# Tuning an antibody against the loops and strands of a streptococcal thioesterase domain

The surface this antibody covers is a patchwork of loops and short strands, where charged and polar side chains mingle with exposed leucines. It belongs to a thioesterase domain-containing protein from *Streptococcus*, and the binder is an Fv, a pair of heavy and light variable domains.

Target: MTTEVTESALNYYGNAHGGYLFTLCDQMAGIMARSTGVDAVTLQANVNYLKAGHLGDRLTIEGTFLHKGRKAQLIEVTARNQDGLLLTKVSVTMFVTS

Starting design: VH: QVQLTESGPGLVAPSQSLSITCTVSGFSDTLYNMHWVRQPPGKGLEWLVVILGKDKKFYNSALKSRLSISKDNSKSQVFLKMNSLQTDDTAMYYCARERAFSYWGQGTTLTVSS VL: DIELTQSPATLSVTPGDSVSLSCRASQSVDDDLHWYQQKSHESPRLLIKYADILDSGIPSRFSGSGSGTDFTLSINSVETEDFGMYFCQQSNGLPFTFGGGTKLEIK

The predicted pose of the binder on its target:
């Protein structure tokens, strides 16, 4: 599943703003989990901030199922800028509650 | 498929103002970040200004008092204005897209001369 | 302003030679360093973005390396179409700045 964010609240001069990039990736994981017809909550997330994002970046958020179990789903989410540069990678474990 | 084309006056007298236009052609979203960069004859490149897709603007501080940038999304155009021209403003003026400039216009020459 | 210093200023080579061009930044620019080729009477052309990523359509004989303050553009087996000017550019901080260029010319 892929979405594009065409504007960013990132600091134009700063390092990657972890909270913003993580929020986009967590939202993607939530959408993907719900798309399988279940209720789910985030059990665990691991985030790697690889490159700084900049104000004005156009971000592509991409999620991929690595495991889709009855009780747990593992989702990898990446954030890339307009030049294809990988900025953030998040591994999310969703716990199925329904 | 995206093309950038600059147009401008060519020759301008000292103390006058420059107005140049970058026209974007092809299918494109109006949210791209657009930059102006200049190159004096036989010299290197100087970054001037950016306008972001959400219209926030950042200027080269050395020229900020003389520069303005704007855009008209309905016409797919970006405008650079520079006041109080001097002979050392003679250069090729380029518009370029994004942060690593993968798209450049062909440039428009400005000559500032009496 | 972040100053980019390119060396050498001029490099004279025979087609088939392999060459390296240097760009040094006055402070760390992380990987926010890009390389351009400019031939006579042409607009700059992006070759390498973010220190080591080849732009689409650029021949594989071009490569980039480095991070922080020291960067290198390498051309393996120079072809006649490669002669011209080469510039580095940083996008880590405003104003964006360019190096003074290296002229690659036929010996």
């Amino acid at each position: 599943m892929t979405t594009e964010v065409t504007e960013s609240a990132l600091n134009y001069y700063g390092n990657a703003h972890g909270g913003y990039l993580f929020t986009l990736c967590d939202q993607m994981a939530g959408i993907m989990a719900r798309s399988t017809g279940v209720d789910a909550v985030t059990l665990q997330a691991n985030v790697n901030y690889l490159k700084a994002g900049h104000l004005g970046d156009r971000l592509t958020i991409e999620g991929t199922f690595l495991h889709k179990g009855r009780k747990a789903q593992l989702i990898e989410v990446t954030a890339r800028n307009q030049d294809g540069l990988l900025l953030t990678k998040v591994s999310v474990t969703m716990f199925v509650t329904s | 498929q995206v093309q950038l084309t600059e147009s401008g006056p060519g020759l301008v007298a000292p103390s006058q103002s420059l107005s140049i236009t970058c026209t974007v052609s092809g299918f494109s979203d109006t949210l791209y970040n657009m930059h102006w960069v200049r190159q004096p004859p036989g010299k290197g490149l100087e970054w001037l200004v950016v306008i972001l897709g959400k219209d926030k603007k950042f200027y080269n501080s050395a020229l900020k008092s003389r520069l303005s940038i704007s855009k008209d999304n309905s016409k797919s155009q970006v405008f650079l204005k520079m006041n109080s021209l001097q002979t050392d403003d003679t250069a090729m003026y380029y518009c370029a897209r994004e942060r690593a400039f993968s798209y450049w216009g062909q440039g428009t020459t400005l000559t500032v001369s009496s | 302003d972040i100053e980019l210093t390119q060396s050498p200023a001029t490099l004279s080579v025979t087609p088939g030679d392999s060459v390296s061009l240097s760009c040094r930044a006055s402070q760390s620019v992380d990987d926010d360093l890009h390389w351009y080729q400019q031939k006579s009477h042409e607009s700059p052309r992006l070759l390498i973005k973010y220190a080591d990523i080849l732009d689409s359509g650029i021949p594989s004989r071009f490569s980039g390396s480095g991070s922080g303050t020291d960067f290198t553009l390498s051309i393996n087996s120079v072809e006649t179409e490669d002669f011209g000017m080469y510039f580095c550019q940083q996008s880590n901080g405003l104003p964006f700045t360019f190096g003074g260029g290296t002229k690659l010319e036929i010996k």

All structures here are predicted, and each outcome comes from a computed assessment of the interface rather than a measurement.

Binder residues carry H: (heavy) or L: (light), while target residues have no prefix. Numbering runs sequentially along each chain, not by an antibody scheme. Each candidate is built from and compared with the reference, the best design so far.

## L:Leu94→Pro

Q: L:Leu94 in CDR-L3 rests against Tyr12. What does proline do here?

A: It is predicted to be helpful, and the candidate becomes the reference. Proline makes no lasting target contact. H:Ala100 gains a backbone hydrogen bond to Asp83, while the H:Phe58–Leu55 contact and H:Arg99–Asp57 salt bridge drop out. A stiffer loop may shift the overall fit.

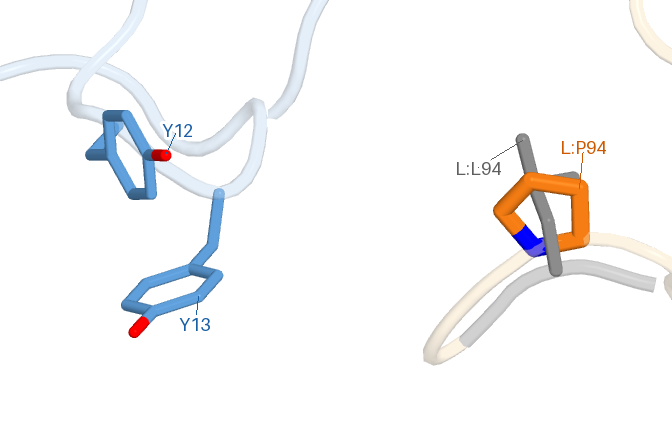
L:Leu94→Pro near Tyr12 and Tyr13, with the old side chain gray, the new one orange and target residues blue. Dashes in these pictures mark polar contacts in a single prediction; the description keeps to bonds found in a majority of the models.

## H:Lys54→Phe and L:Asp32→Thr

Q: H:Lys54 in CDR-H2 has no stable contact, and L:Asp32 in CDR-L1 hydrogen-bonds to His54. How does replacing both fare?

A: The pair is predicted to be helpful and is carried forward. H:Phe54 lies against Glu4, Thr6 and Leu55, and its backbone hydrogen-bonds to Glu4, as does that of H:Gly53. H:Lys56 gains a salt bridge to Glu7, while L:Thr32 only grazes His54. The ring plausibly adds buried surface, though neither substitution is isolated.

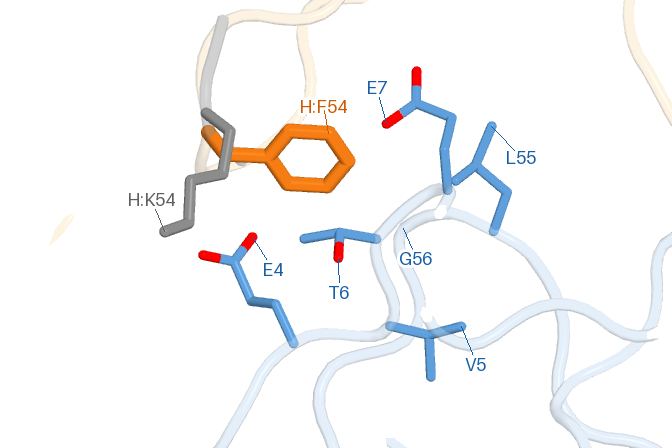
H:Lys54→Phe beside Glu4, Thr6 and Leu55, with the old binder overlaid on the new pose.

## H:Glu98→Tyr

Q: H:Glu98 in CDR-H3 forms a salt bridge with Arg58 and leans on Gln82. Can tyrosine stand in?

A: Here it is predicted to be very harmful. The complex cannot be placed reliably, so there are no new contacts to read. Losing the charge pairing may matter in this background.

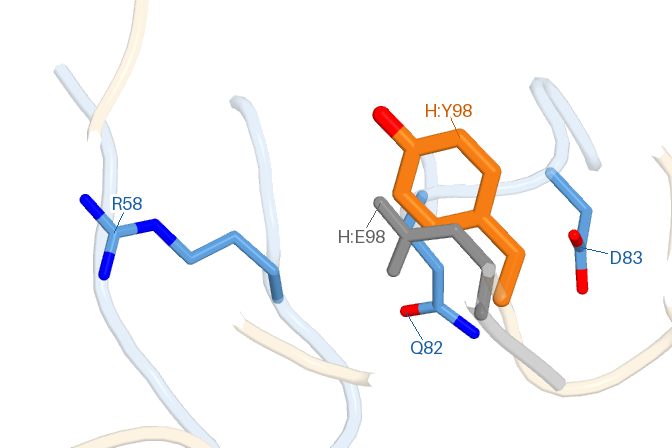
H:Glu98→Tyr with Arg58, Gln82 and Asp83.

## H:Ala100→Leu

Q: H:Ala100 in CDR-H3 hydrogen-bonds to Asp83 through its backbone. What about a larger side chain?

A: The substitution is predicted to be strongly harmful. Leucine presses on Asp83, and both that bond and the one from framework residue L:Lys49 to the Asp83 backbone disappear. Bulk probably crowds this polar spot.

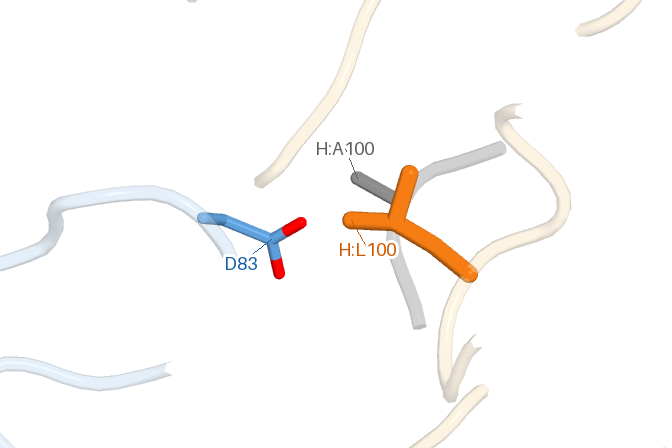
H:Ala100→Leu beside Asp83.

## H:Tyr32→Trp, H:Gly53→Asn, H:Arg97→Gln and H:Arg99→Tyr

Q: H:Tyr32 in CDR-H1 touches Glu4 and Arg58, H:Gly53 bonds to Glu4, and H:Arg97 sits near the like-charged Arg58. H:Arg99 contacts His54, bonds to the Leu55 backbone and again pairs with Asp57. What if all four change?

A: Together they are predicted to be very harmful. H:Trp32 and H:Asn53 keep their partners, H:Gln97 has none, and H:Tyr99 lies on Gly56 and Gln82 instead. Losing H:Arg99's polar network is a likely cost, but the blame cannot be assigned.

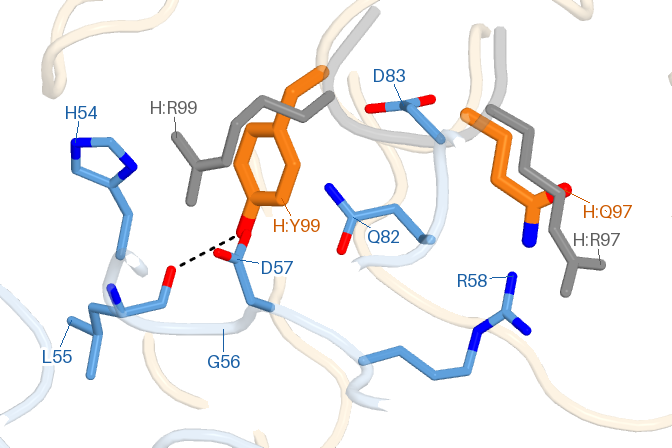
H:Arg99→Tyr and H:Arg97→Gln near His54 through Arg58, Gln82 and Asp83.

## H:Phe54→Arg

Q: H:Phe54 covers Glu4, Thr6 and Leu55. How does arginine suit this partly acidic patch?

A: It is predicted to be harmful. Arginine keeps the Glu4 and Thr6 contacts but misses Leu55 and forms no salt bridge. Nonpolar coverage seems more useful here than positive charge.

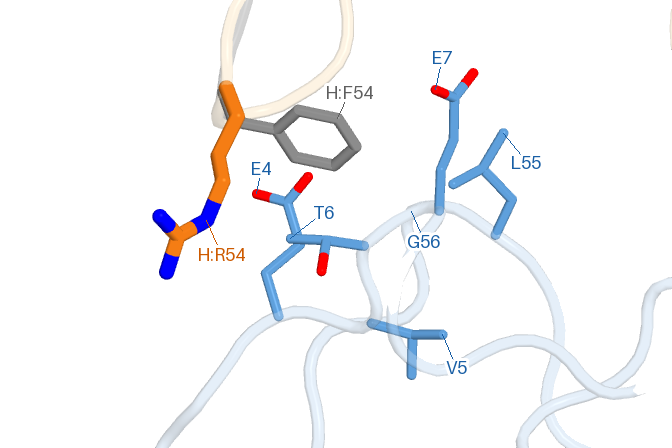
H:Phe54→Arg with Glu4, Thr6, Glu7 and Leu55.

## L:Tyr50→Arg

Q: L:Tyr50 in CDR-L2 hydrogen-bonds to Asn81 and Asp83 while resting on Asp83 and Leu85. What happens with arginine?

A: This is predicted to be severely harmful, and no dependable pose emerges. A flexible cation presumably cannot replace a rigid ring tipped with a hydroxyl.

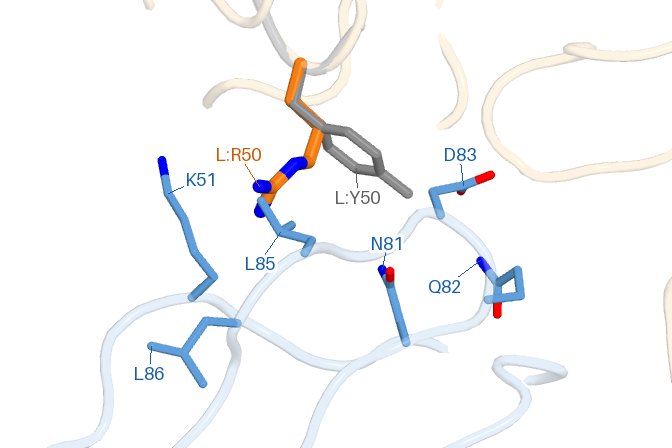
L:Tyr50→Arg near Asn81, Asp83 and Leu85, with the variant overlaid on the earlier pose.

## H:Tyr32→Gln and H:Glu98→Ser

Q: H:Tyr32 lies on Glu4 and Arg58, and H:Glu98 engages Arg58 and Gln82. How do smaller polar residues fare?

A: The combination is predicted to be very harmful. H:Gln32 retains only Arg58, H:Ser98 bonds to Asp83 instead, and H:Phe54 loses Leu55 and its bond to Glu4. Either substitution could be loosening the heavy chain's fit.

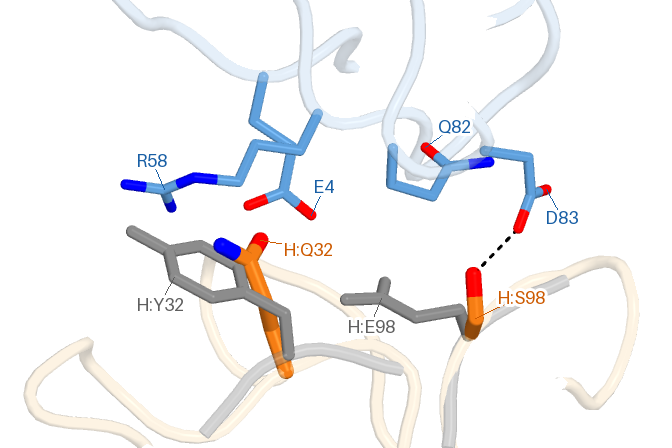
H:Glu98→Ser and H:Tyr32→Gln with Glu4, Arg58, Gln82 and Asp83.

## H:Asn33→Gln

Q: H:Asn33 in CDR-H1 hydrogen-bonds to the Gly56 backbone. What does an extra methylene do?

A: The longer amide is predicted to be helpful and joins the reference. It keeps that bond, nestles against Gly56 and Gln82, and hydrogen-bonds to Gln82, apparently bridging two target segments. Elsewhere, H:Phe54 reaches Glu7 and L:Asn92 bonds to His54.

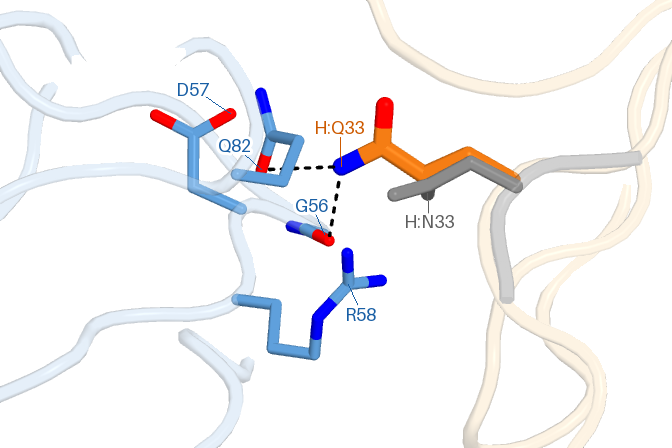
H:Asn33→Gln with Gly56, Asp57, Arg58 and Gln82.

## L:Asp30→Asn

Q: L:Asp30 in CDR-L1 has no persistent target contact. Does removing its charge matter?

A: The change is predicted to be harmless, with no clear gain, so the reference stays. Asparagine is likewise out of contact, which probably explains the indifference.

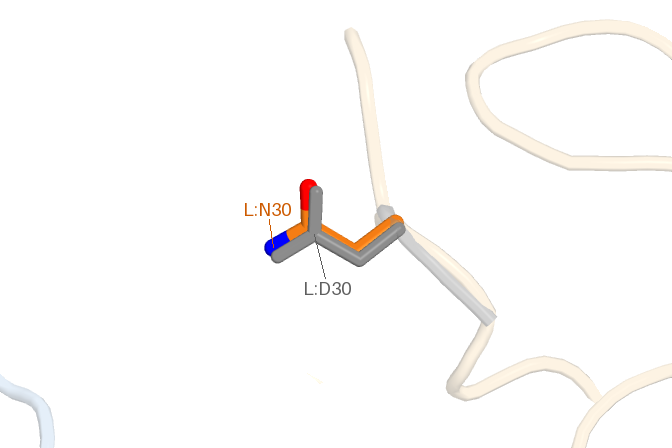
L:Asp30→Asn, with no target residue close enough to draw.

## L:Tyr50→Asn

Q: L:Tyr50 spans Asn81, Asp83 and Leu85. Can a small amide do the same work?

A: Asparagine is predicted to be strongly harmful. It still bonds to Asp83 and touches Leu85, but misses Asn81, and H:Gln33 loses Gln82. Tyrosine's reach may help seat the whole target loop.

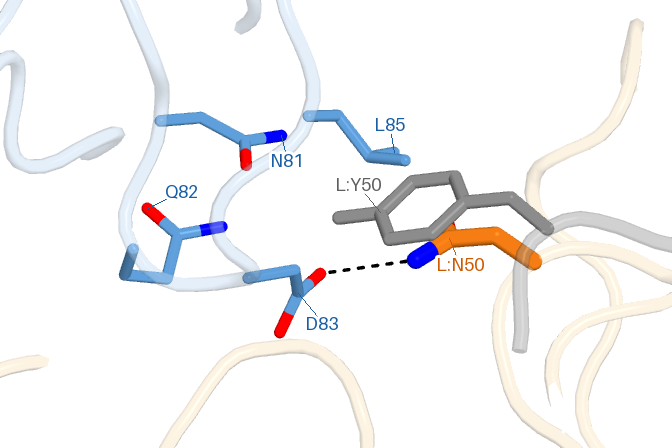
L:Tyr50→Asn with Asn81, Gln82, Asp83 and Leu85.

## H:Phe58→Leu and H:Ser102→Gly

Q: H:Phe58 in CDR-H2 is back against Leu55, and H:Ser102 in CDR-H3 just brushes Asp83. What if both shrink?

A: The pair is predicted to be harmful. H:Leu58 hardly reaches Leu55, and H:Gly102 has no stable contact. Thinner hydrophobic cover is a plausible cause, though glycine could also loosen CDR-H3.

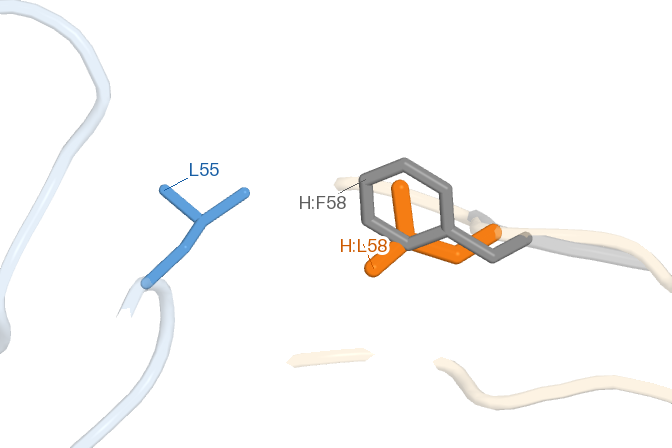
H:Phe58→Leu beside Leu55.

## H:Leu52→Tyr and H:Ala100→Arg

Q: H:Leu52 in CDR-H2 sits on Leu55 and Gly56, and H:Ala100's backbone bonds to Asp83. What if both grow?

A: This candidate is predicted to be very harmful. H:Tyr52 keeps its partners and H:Arg100 forms a salt bridge with Asp83, but that backbone bond goes, along with H:Gln33's bonds to Gly56 and Gln82. Bulk at either site may disturb the fit.

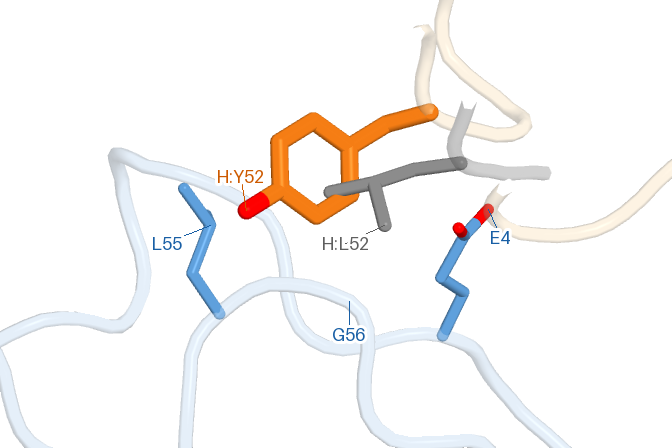
H:Leu52→Tyr with Glu4, Leu55 and Gly56.

## H:Leu52→Asn

Q: H:Leu52 covers Leu55 and Gly56. What about a polar residue of similar size?

A: It is predicted to be severely harmful. Asparagine merely skims Glu4 and Gly56, and CDR-H1's contacts rearrange, with H:Leu31 meeting Arg58 as H:Tyr32 leaves it. A hydrophobic contact with Leu55 appears to steady the pose.

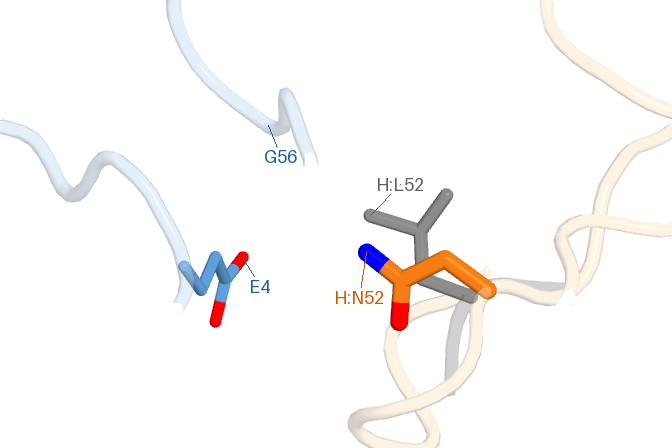
H:Leu52→Asn near Glu4 and Gly56, with the old binder overlaid on the new pose.

## H:Gly53→Thr and H:Phe54→Thr

Q: Both residues bond to Glu4 through their backbones, and H:Phe54 also covers Thr6, Glu7 and Leu55. How do threonines fare?

A: They are predicted to be very harmful. H:Thr53 bonds to Glu4, but H:Thr54 scarcely touches it, and H:Gln33's bond to Gln82 goes. Lost ring coverage or strain from replacing glycine could be responsible.

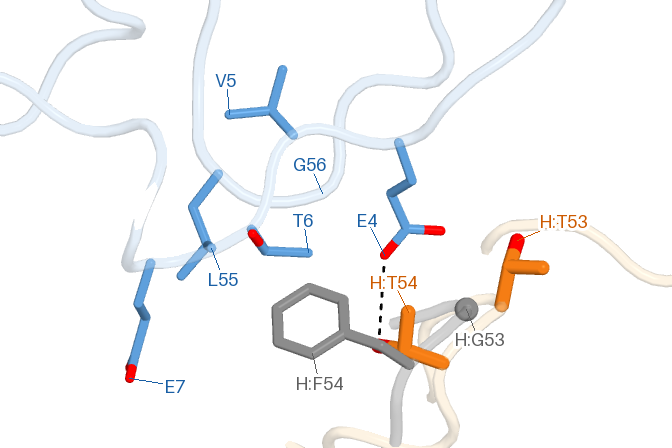
H:Phe54→Thr and H:Gly53→Thr with Glu4, Thr6, Glu7 and Leu55.

## H:Phe54→Glu and L:Asn92→Lys

Q: H:Phe54 lies across Glu4, Thr6, Glu7 and Leu55, while L:Asn92 in CDR-L3 bonds to His54. What do charges do here?

A: The pair is predicted to be strongly harmful. Both new side chains make only glancing contact, and H:Leu52 loses Leu55. Glu4 and Glu7 may repel H:Glu54, although the lysine could contribute too.

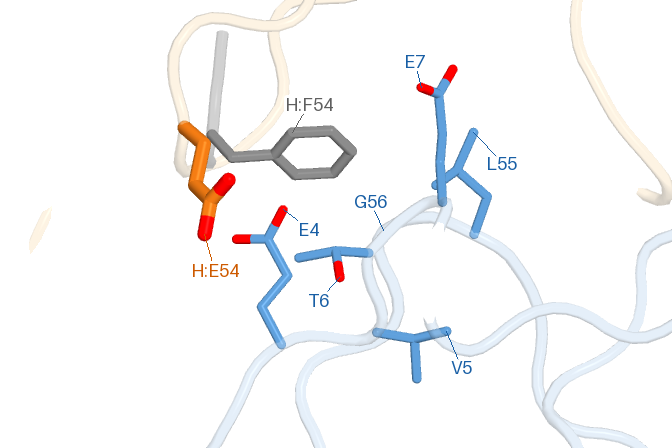
H:Phe54→Glu with Glu4, Thr6, Glu7 and Leu55.

## L:Tyr50→Val

Q: L:Tyr50 both hydrogen-bonds to the Asn81–Leu85 loop and rests against it. How does a purely nonpolar residue do?

A: Valine is predicted to be very harmful. It touches Asp83 and Leu85 without hydrogen bonding, and H:Gln33 again loses Gln82. This site seems to need reach and polarity together.

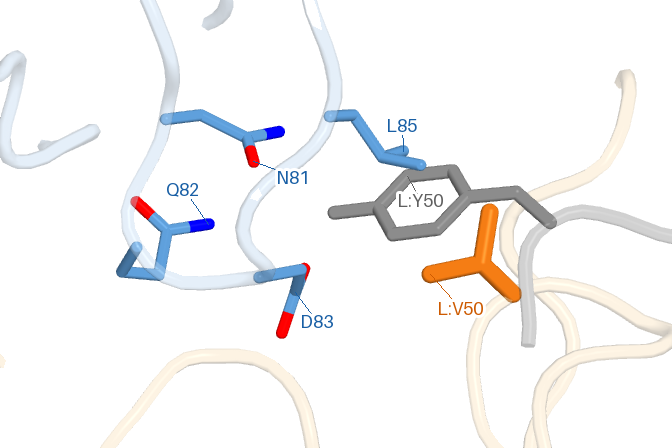
L:Tyr50→Val with Asn81, Gln82, Asp83 and Leu85.

## H:Glu98→Tyr, L:Asp31→Ser, L:Thr32→Val and L:Asp55→Glu

Q: H:Glu98 engages Arg58 and Gln82, and L:Asp31 forms a salt bridge with Lys51. L:Thr32 grazes His54, and L:Asp55 in CDR-L2 has no steady partner. What does this combination do?

A: It is predicted to be helpful and becomes the reference. H:Tyr98 rests on Gln82, L:Ser31 and L:Val32 make only faint contact, and L:Glu55 makes no lasting one. H:Gln33 gains a bond to Asp57 and H:Tyr32 reaches Gln82, but both salt bridges vanish. The contacts do not explain why a tyrosine that fares so poorly alone is accepted here, and no single substitution can take credit.

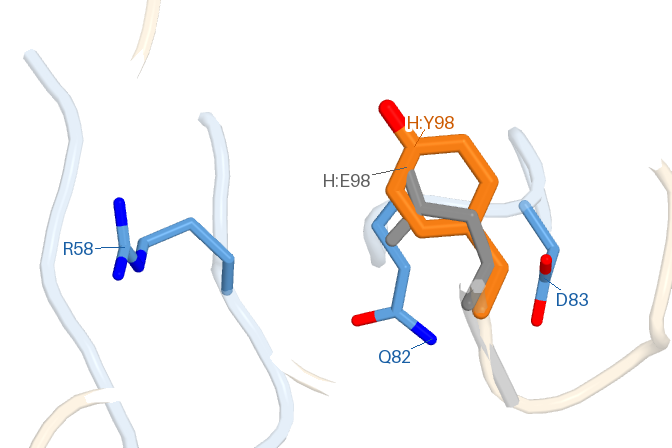
H:Glu98→Tyr with Arg58, Gln82 and Asp83.

## What this target wants

That last candidate is the best overall, with a confidently modelled interface, and is predicted to be far better than the start. It carries H:Asn33→Gln, H:Lys54→Phe, H:Glu98→Tyr, L:Asp31→Ser, L:Asp32→Val, L:Asp55→Glu and L:Leu94→Pro.

Final design: VH: QVQLTESGPGLVAPSQSLSITCTVSGFSDTLYQMHWVRQPPGKGLEWLVVILGFDKKFYNSALKSRLSISKDNSKSQVFLKMNSLQTDDTAMYYCARYRAFSYWGQGTTLTVSS VL: DIELTQSPATLSVTPGDSVSLSCRASQSVDSVLHWYQQKSHESPRLLIKYADILESGIPSRFSGSGSGTDFTLSINSVETEDFGMYFCQQSNGPPFTFGGGTKLEIK

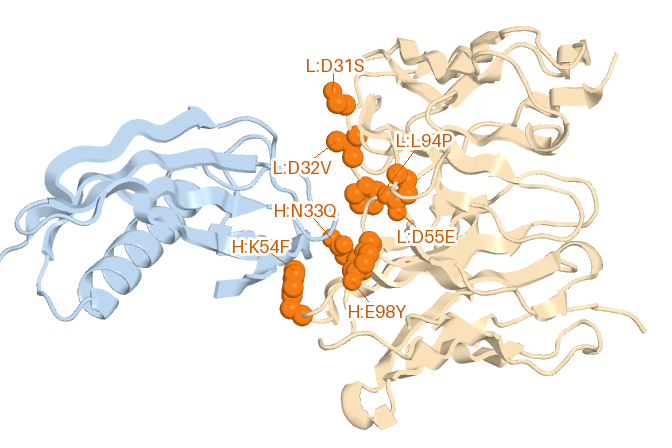
The final complex, with the target pale blue, the binder pale orange and side chains that differ from the start as orange spheres.

The predictions favor hydrophobic cover over Leu55, supplied by H:Leu52, H:Phe54 and H:Phe58, with H:Gly53 bonding to Glu4. At the Asn81–Leu85 loop, they favor L:Tyr50 for its ring and hydroxyl, and a small H:Ala100 whose backbone can reach Asp83. Between these patches, H:Gln33's long amide links Gly56, Asp57 and Gln82, while the best design also keeps H:Arg99 paired with Asp57 and H:Tyr32 against Arg58.

The same predictions argue against polar or charged replacements in the hydrophobic cluster, bulk at H:Ala100 and replacing L:Tyr50. The salt bridges to Arg58 and Lys51 can be given up, but H:Glu98→Tyr is favored only alongside its accompanying light-chain substitutions.